The binder covered a surface of the endoribonuclease YbeY made of several strands, with a helix on one side and an isoleucine-rich loop on the other. It was a 79-residue minibinder whose first helix lay across the strands and reached the target helix, while its second helix met the loop.

Target sequence: MNHYDIINEYDKNLNYSYLPKIIDKCLEMEHIKNAILTIIFIDDEKMHELNKTYRGIDRTTDVLSFAYEDNENIDIGIRMLGEIFVSIPKMKGQAIEYGHSETRELSFLVVHGILHLLGYDHTLGKKEEEEMFRRQELVLNEFEETKRTQKNEL

Starting binder: SEALKRKPVFIKLKTYVSALEEWMKDMSPDDGEQLANFLIGKAQELVKAAETEEELRKKAEEVLDKARRLRDEIRRMAQ

Folding the sequences together gives this model.
Amino acid sequence: MNHYDIINEYDKNLNYSYLPKIIDKCLEMEHIKNAILTIIFIDDEKMHELNKTYRGIDRTTDVLSFAYEDNENIDIGIRMLGEIFVSIPKMKGQAIEYGHSETRELSFLVVHGILHLLGYDHTLGKKEEEEMFRRQELVLNEFEETKRTQKNEL
Amino acid sequence: SEALKRKPVFIKLKTYVSALEEWMKDMSPDDGEQLANFLIGKAQELVKAAETEEELRKKAEEVLDKARRLRDEIRRMAQ
């Protein structure tokens, strides 16, 4: 049993109704149970402020993860993972740049943030980077197969 | 700024109080109360840390109040 909130601080018209299935798949593939996390959608101005304040980097970025410190957990089998902030303008720009749908790009960024909360860090070396990418692709490929099956049935 | 550093803590607490509310019927009363007490303590810390930031302090107090009400409900379930 996992619990997560998706908080849209960006635009009321943003469609993210597909995300719960993708989040559930990612957590299942990583064998995560009894976890709590939050996903927040923001604009570039807020992301820039977060990145500067918490990472010391004076520019916007696409995703930031804030993992819960181990000493803040209680020992009753509940994992408090943390928060994932996603810049929606950056996501939209990257979808165009990479030739992806916004659905795929937002899903990628959310899965990427979850893997960071779980302790994966692509900056630790090429092997870690490849493993993170492989796990992200597994989740996304299953999502894309579901979309193609639904499209062909219509 | 220091206020920006405290916003992620508030979002965490709000989500975790929501998780407690969702899970408390399926948790043992002892586990539920232990989680509630932890969240109350964290919310109290945030209220104190935000004493000069009126809007954040009010939101933190709302989370604190809800966590206390959930703890009272858990205690009633244990009787």

Each step tried one substitution on the best design so far, called the template. All structures and effects described here were predicted by computation and judged at the interface, with nothing measured.

## Step 1: P8V

Binder Pro8, in the first helix, rested against target Tyr54 and Phe85. Replacing it with valine was predicted to stabilize the complex greatly, and the variant became the template. Val8 kept the Tyr54 contact, and binder Ser1 gained a backbone hydrogen bond to target Thr53, although some other contacts lapsed. Valine probably helped by restoring the backbone NH that proline lacks, regularizing the helix while remaining nonpolar.

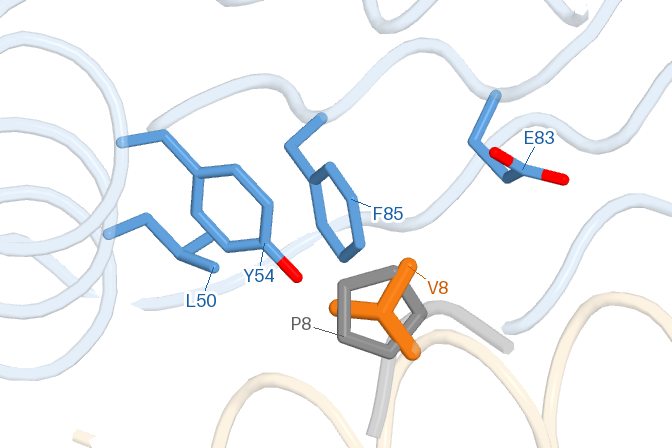
P8V beside target Tyr54 and Phe85, with the old side chain gray, the new one orange and target residues blue. Each close-up shows one of several predicted models, with close polar atoms joined by dashes; only those that persist from model to model count as bonds in the text.

## Step 2: S18K

Lysine replaced binder Ser18, which hydrogen-bonded to target Asp5. The predicted effect was negative, so serine stayed. Lys18 did form a salt bridge with Asp5, but an exposed ion pair may not have repaid the cost of immobilizing a long side chain.

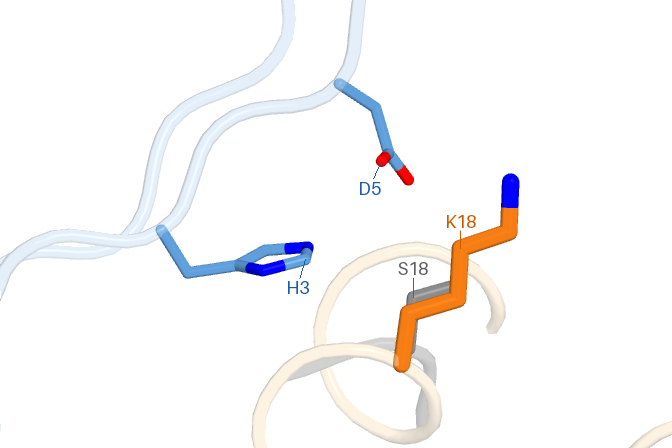
S18K with target His3 and Asp5.

## Step 3: W23Y

Binder Trp23, changed here to tyrosine, spread over the target's N-terminal residues and its Asn34, Ile36 and Ile78. The variant underperformed in silico and was set aside. Tyr23 hydrogen-bonded to the backbone of target Met1 and His3 but no longer reached Asn2 or Asn34, suggesting that the broader ring was worth more than the added bonds.

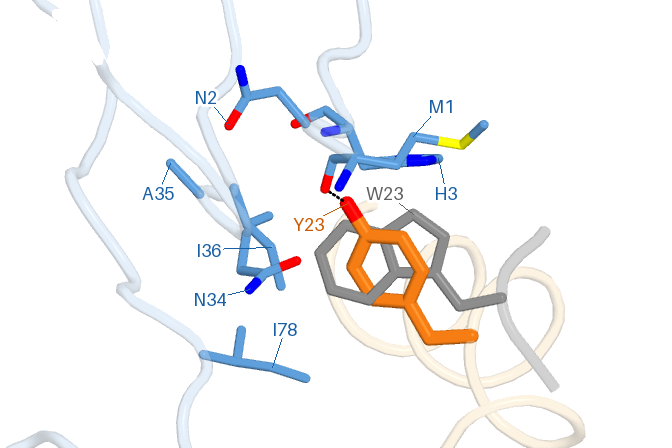
W23Y among target Met1, His3, Asn34, Ile36 and Ile78.

## Step 4: K7E

This substitution reversed the charge of binder Lys7, which paired with target Glu9 and lay near target Lys46. Predicted affinity increased, and K7E was carried forward. Glu7 made a salt bridge with Lys46 and now had Glu9 as its like-charged neighbor. Lys46 may have been the better-placed partner, though the contacts alone did not show why.

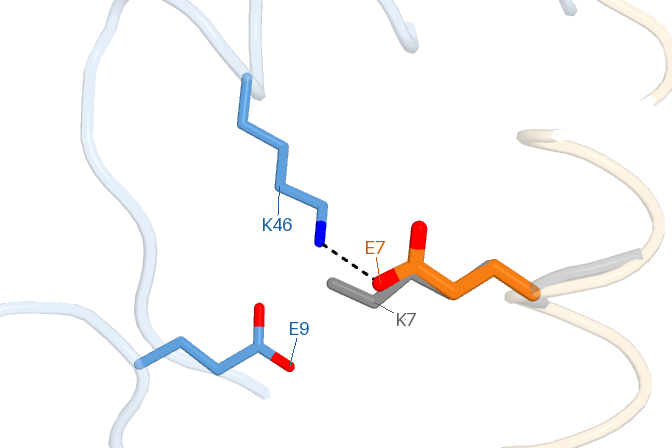
K7E with target Glu9 and Lys46.

## Step 5: T15L

Binder Thr15 hydrogen-bonded to Asp5 and Thr38 on the target's strands. Leucine in its place was predicted to destabilize the complex severely and was not kept. No reliable binding arrangement emerged, so its contacts could not be read. A likely cause was the loss of the hydroxyl, together with extra nonpolar bulk against a polar patch.

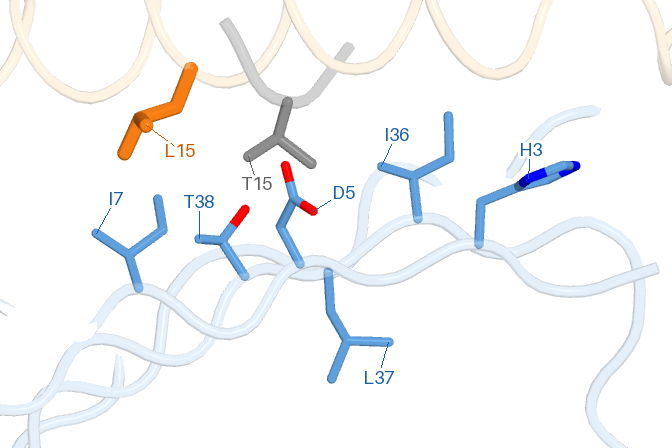
T15L near target Asp5, Ile36 and Thr38.

## Step 6: K12T

Threonine was tried at binder Lys12, which lay against target Glu83. Predicted affinity was essentially unchanged, as was the template. Thr12 hydrogen-bonded to Glu83, while binder Ile11 lost contact with target Phe85, and the gain and loss may have cancelled.

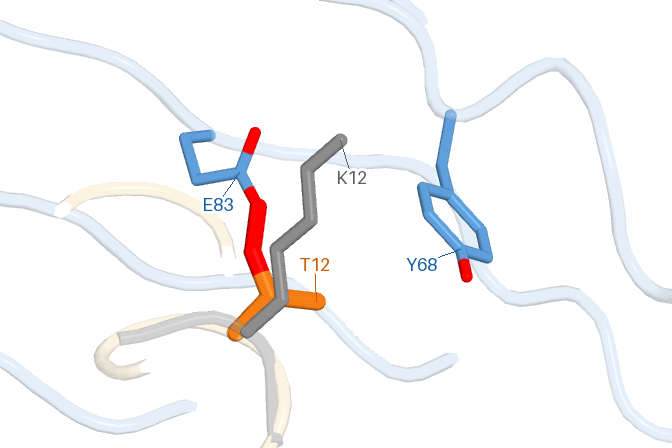
K12T with target Tyr68 and Glu83.

## Step 7: K12G

Binder Lys12, still against target Glu83, was next reduced to glycine. This variant outperformed the template in silico and replaced it. Gly12 only grazed target Thr38 and Glu83, so no new interaction explained the gain. Perhaps the helix settled more easily on the strands with no side chain here.

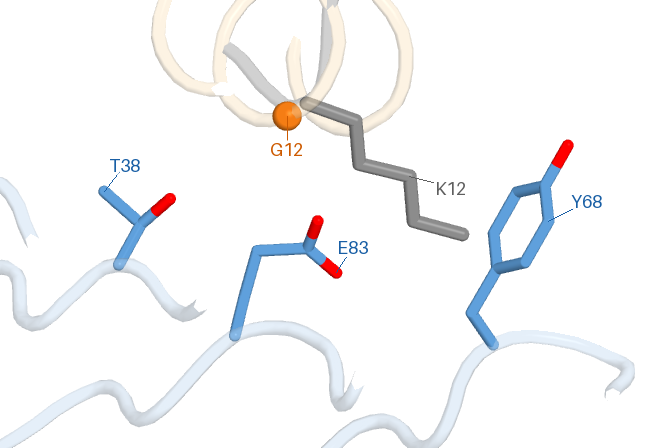
K12G beside target Thr38, Tyr68 and Glu83.

## Step 8: E22N

Asparagine replaced binder Glu22, a hydrogen-bond partner of target His3. The predicted effect was neutral, and glutamate stayed. Asn22 also bonded to His3, which suggested that the contact needed a polar group but no charge.

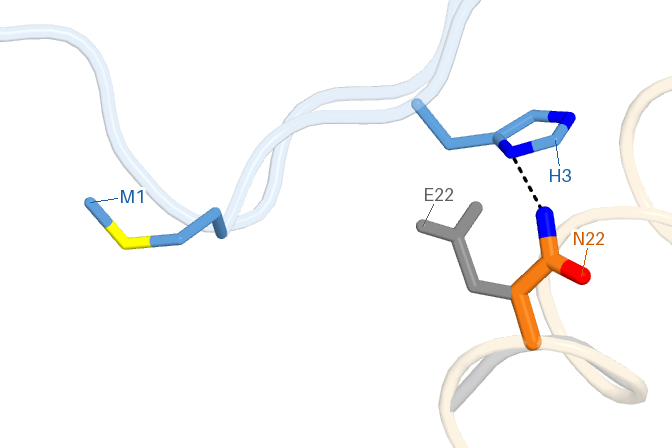
E22N with target Met1 and His3.

## Step 9: Y16G

Binder Tyr16 leaned on target Ile36, Tyr68 and Met80. Cutting it back to glycine left predicted affinity about level, and the template kept tyrosine. Gly16 hardly reached the target, but binder Val8 and Thr15 picked up contacts with target Glu83 and Ile36, respectively. Such adjustments may have offset the missing ring.

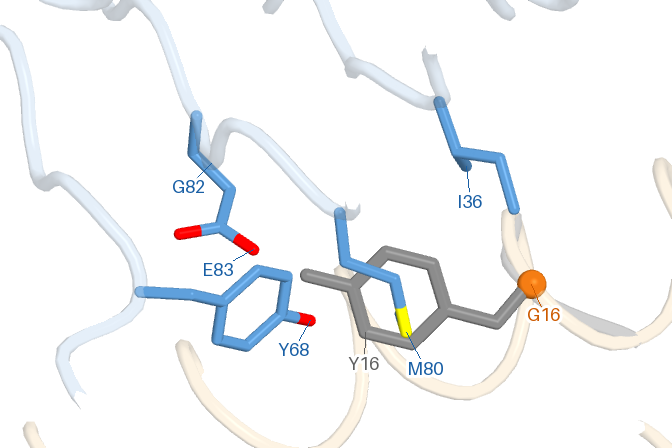
Y16G among target Ile36, Tyr68 and Met80.

## Step 10: K14H

Binder Lys14, which had no lasting contact with the target, became histidine. The variant performed much like the template in silico and was not adopted. His14 merely brushed target Asp5, as might be expected at the edge of the interface.

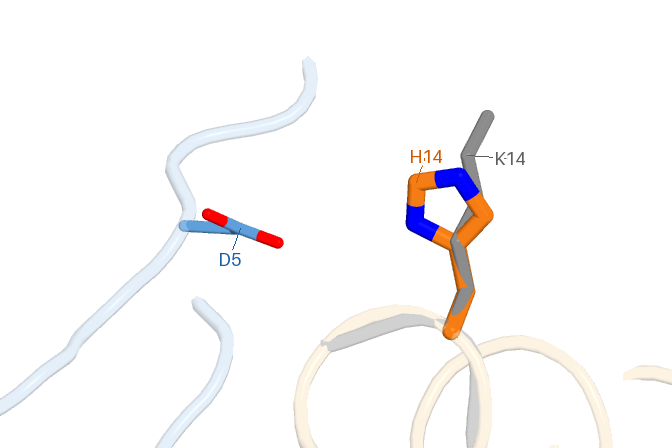
K14H near target Asp5.

## Step 11: A19L

Binder Ala19 sat against target His3 and Ile36. With leucine there, predicted affinity decreased sharply, so alanine remained. Leu19 touched target Ile36 and Ile78 but lost His3, and binder Gln34 parted from target Ile74. The larger side chain probably did not fit where the helix ran close to the strands.

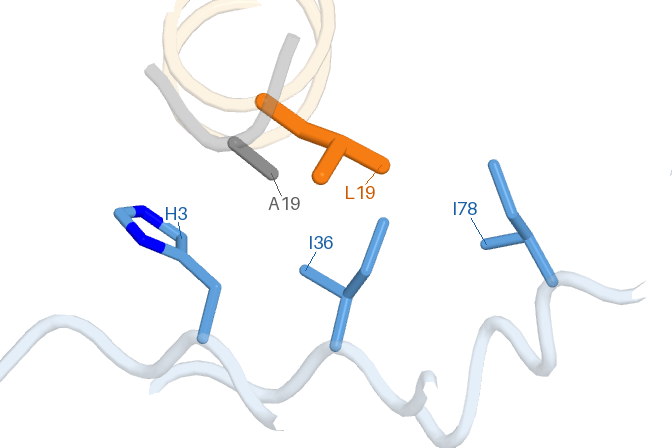
A19L with target His3, Ile36 and Ile78.

## Step 12: L35D

In the binder's second helix, aspartate replaced Leu35, which touched target Ile74. The predicted effect was strongly negative, and the substitution was dropped. Asp35 lay against target Ile78 and hydrogen-bonded to its backbone, while binder Ala19 lost target Ile36. Stripping water from a carboxylate among isoleucines likely cost far more than the bond returned.

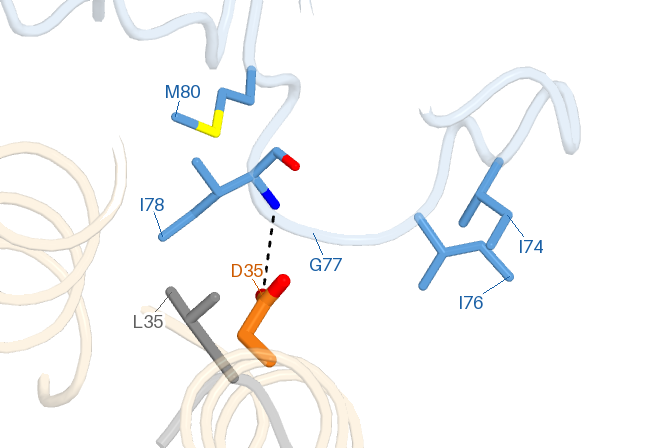
L35D beside target Ile74, Ile76 and Ile78.

## Step 13: V8Q

In the current template, binder Val8 contacted both Tyr54 and Phe85 of the target. Glutamine there underperformed by a wide margin in silico, and valine stayed. Gln8 still met both rings and added a hydrogen bond to Tyr54, so lost packing there was not the explanation. A flexible, polar amide was presumably ill suited to this aromatic patch.

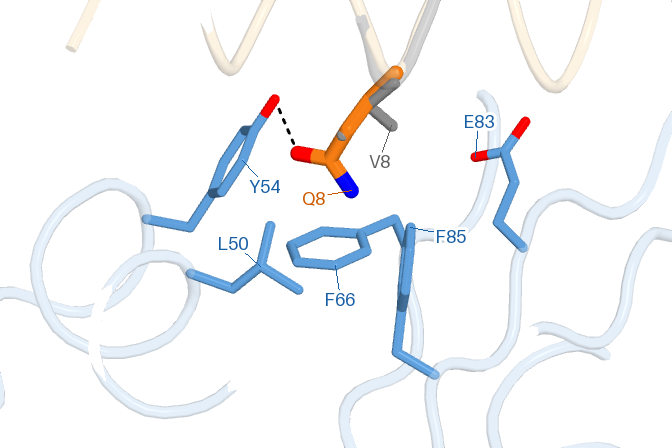
V8Q among target Leu50, Tyr54, Phe66 and Phe85.

## Step 14: L35W

Binder Leu35, whose partner was target Ile74, was enlarged to tryptophan. The substitution was predicted to stabilize the complex and entered the template. Trp35 spanned target Ile36, Ile74, Ile76 and Ile78, and binder Tyr16 gained a hydrogen bond to the backbone of target Gly82. The indole apparently covered nonpolar surface that leucine had left open.

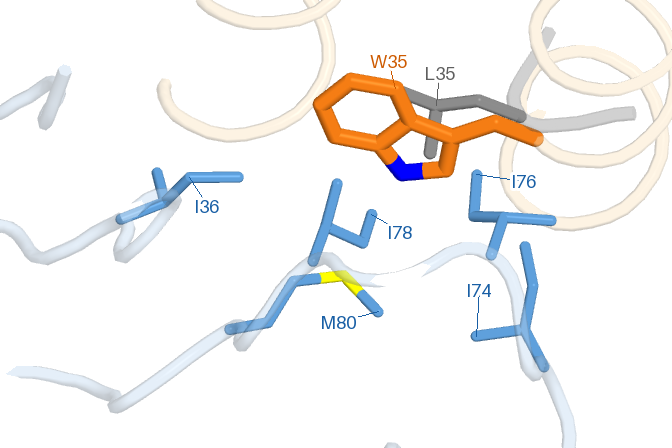
L35W with target Ile36, Ile74, Ile76 and Ile78.

## Step 15: D31T

Threonine was tried at binder Asp31, which rested on target Ile76. Predicted affinity scarcely moved, and aspartate was retained. Thr31 met the same isoleucine, so this contact seemed not to depend on charge.

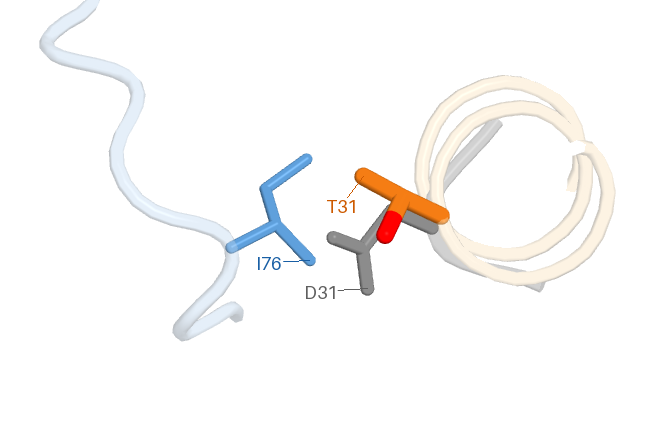
D31T beside target Ile76.

## Step 16: D26E

Binder Asp26, in glancing contact with target Met1, was lengthened to glutamate. The predicted effect was negligible, and the template stood. Glu26 found no consistent partner on the target and probably remained in solvent.

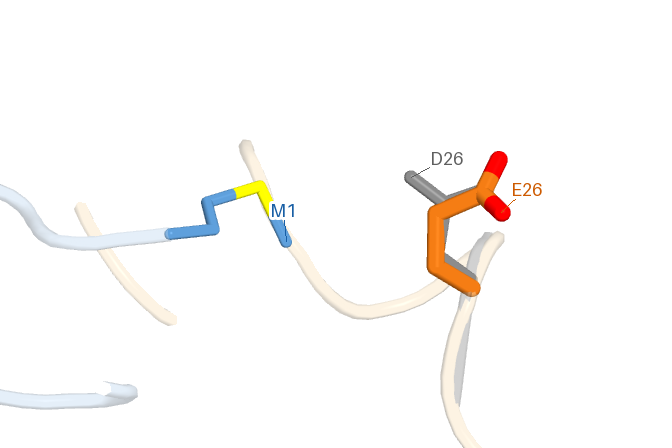
D26E near target Met1.

## Step 17: K42V

Valine replaced binder Lys42, which formed a salt bridge with target Asp70. Predicted affinity decreased, so lysine was kept. Val42 made no persistent target contact, and the bond from binder Tyr16 to target Gly82 also disappeared. Losing the ion pair was the simplest explanation, since valine has neither the reach nor the charge for it.

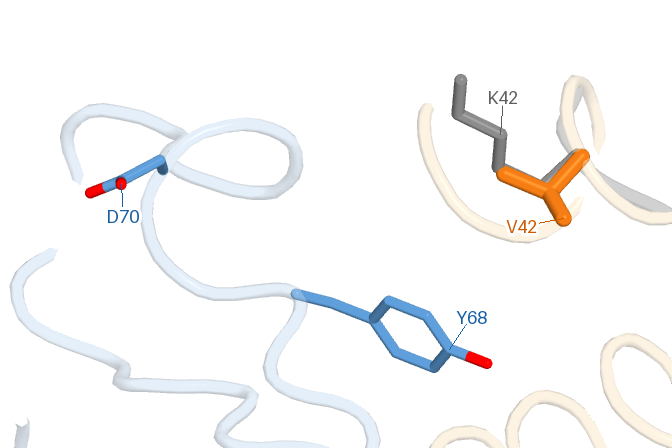
K42V with target Tyr68 and Asp70.

## The final design

The best design carried K7E/P8V/K12G/L35W and far outperformed the starting binder in silico, with a confidently predicted interface.

Final binder: SEALKREVVFIGLKTYVSALEEWMKDMSPDDGEQWANFLIGKAQELVKAAETEEELRKKAEEVLDKARRLRDEIRRMAQ

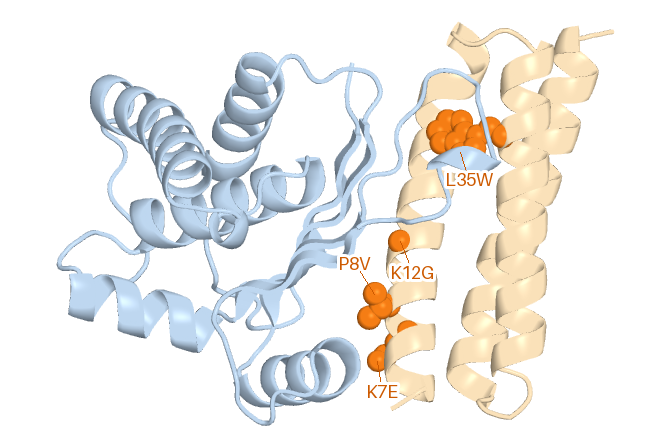
The final complex, with the target pale blue, the binder pale orange and the side chains that differ from the start as orange spheres.

The predictions favored a binder with nonpolar anchors on either side of a polar center. On one side, a compact hydrophobic residue at binder position 8 suited target Tyr54 and Phe85, with valine far ahead of proline or glutamine. Binder Leu4 and Ile11 packed nearby but were never varied. On the other side, tryptophans at binder positions 23 and 35 covered the target's N-terminus and isoleucine cluster. Tyrosine at 23 was disfavored, and aspartate at 35 strongly so.

In the center, the predictions favored small binder residues: Gly12, Ala19, Ser18 for its bond to target Asp5, and Thr15 for its bonds to target Asp5 and Thr38. At the rim, they favored binder Glu7 facing target Lys46 and binder Lys42 facing target Asp70. Binder positions 14, 16, 22, 26 and 31 each tolerated the one substitution tried. The changes to avoid, as modelled, were added bulk at binder positions 15, 18 and 19, removal of the Lys42 salt bridge, and trading a hydrophobic anchor for a more polar side chain, even one that gained a hydrogen bond.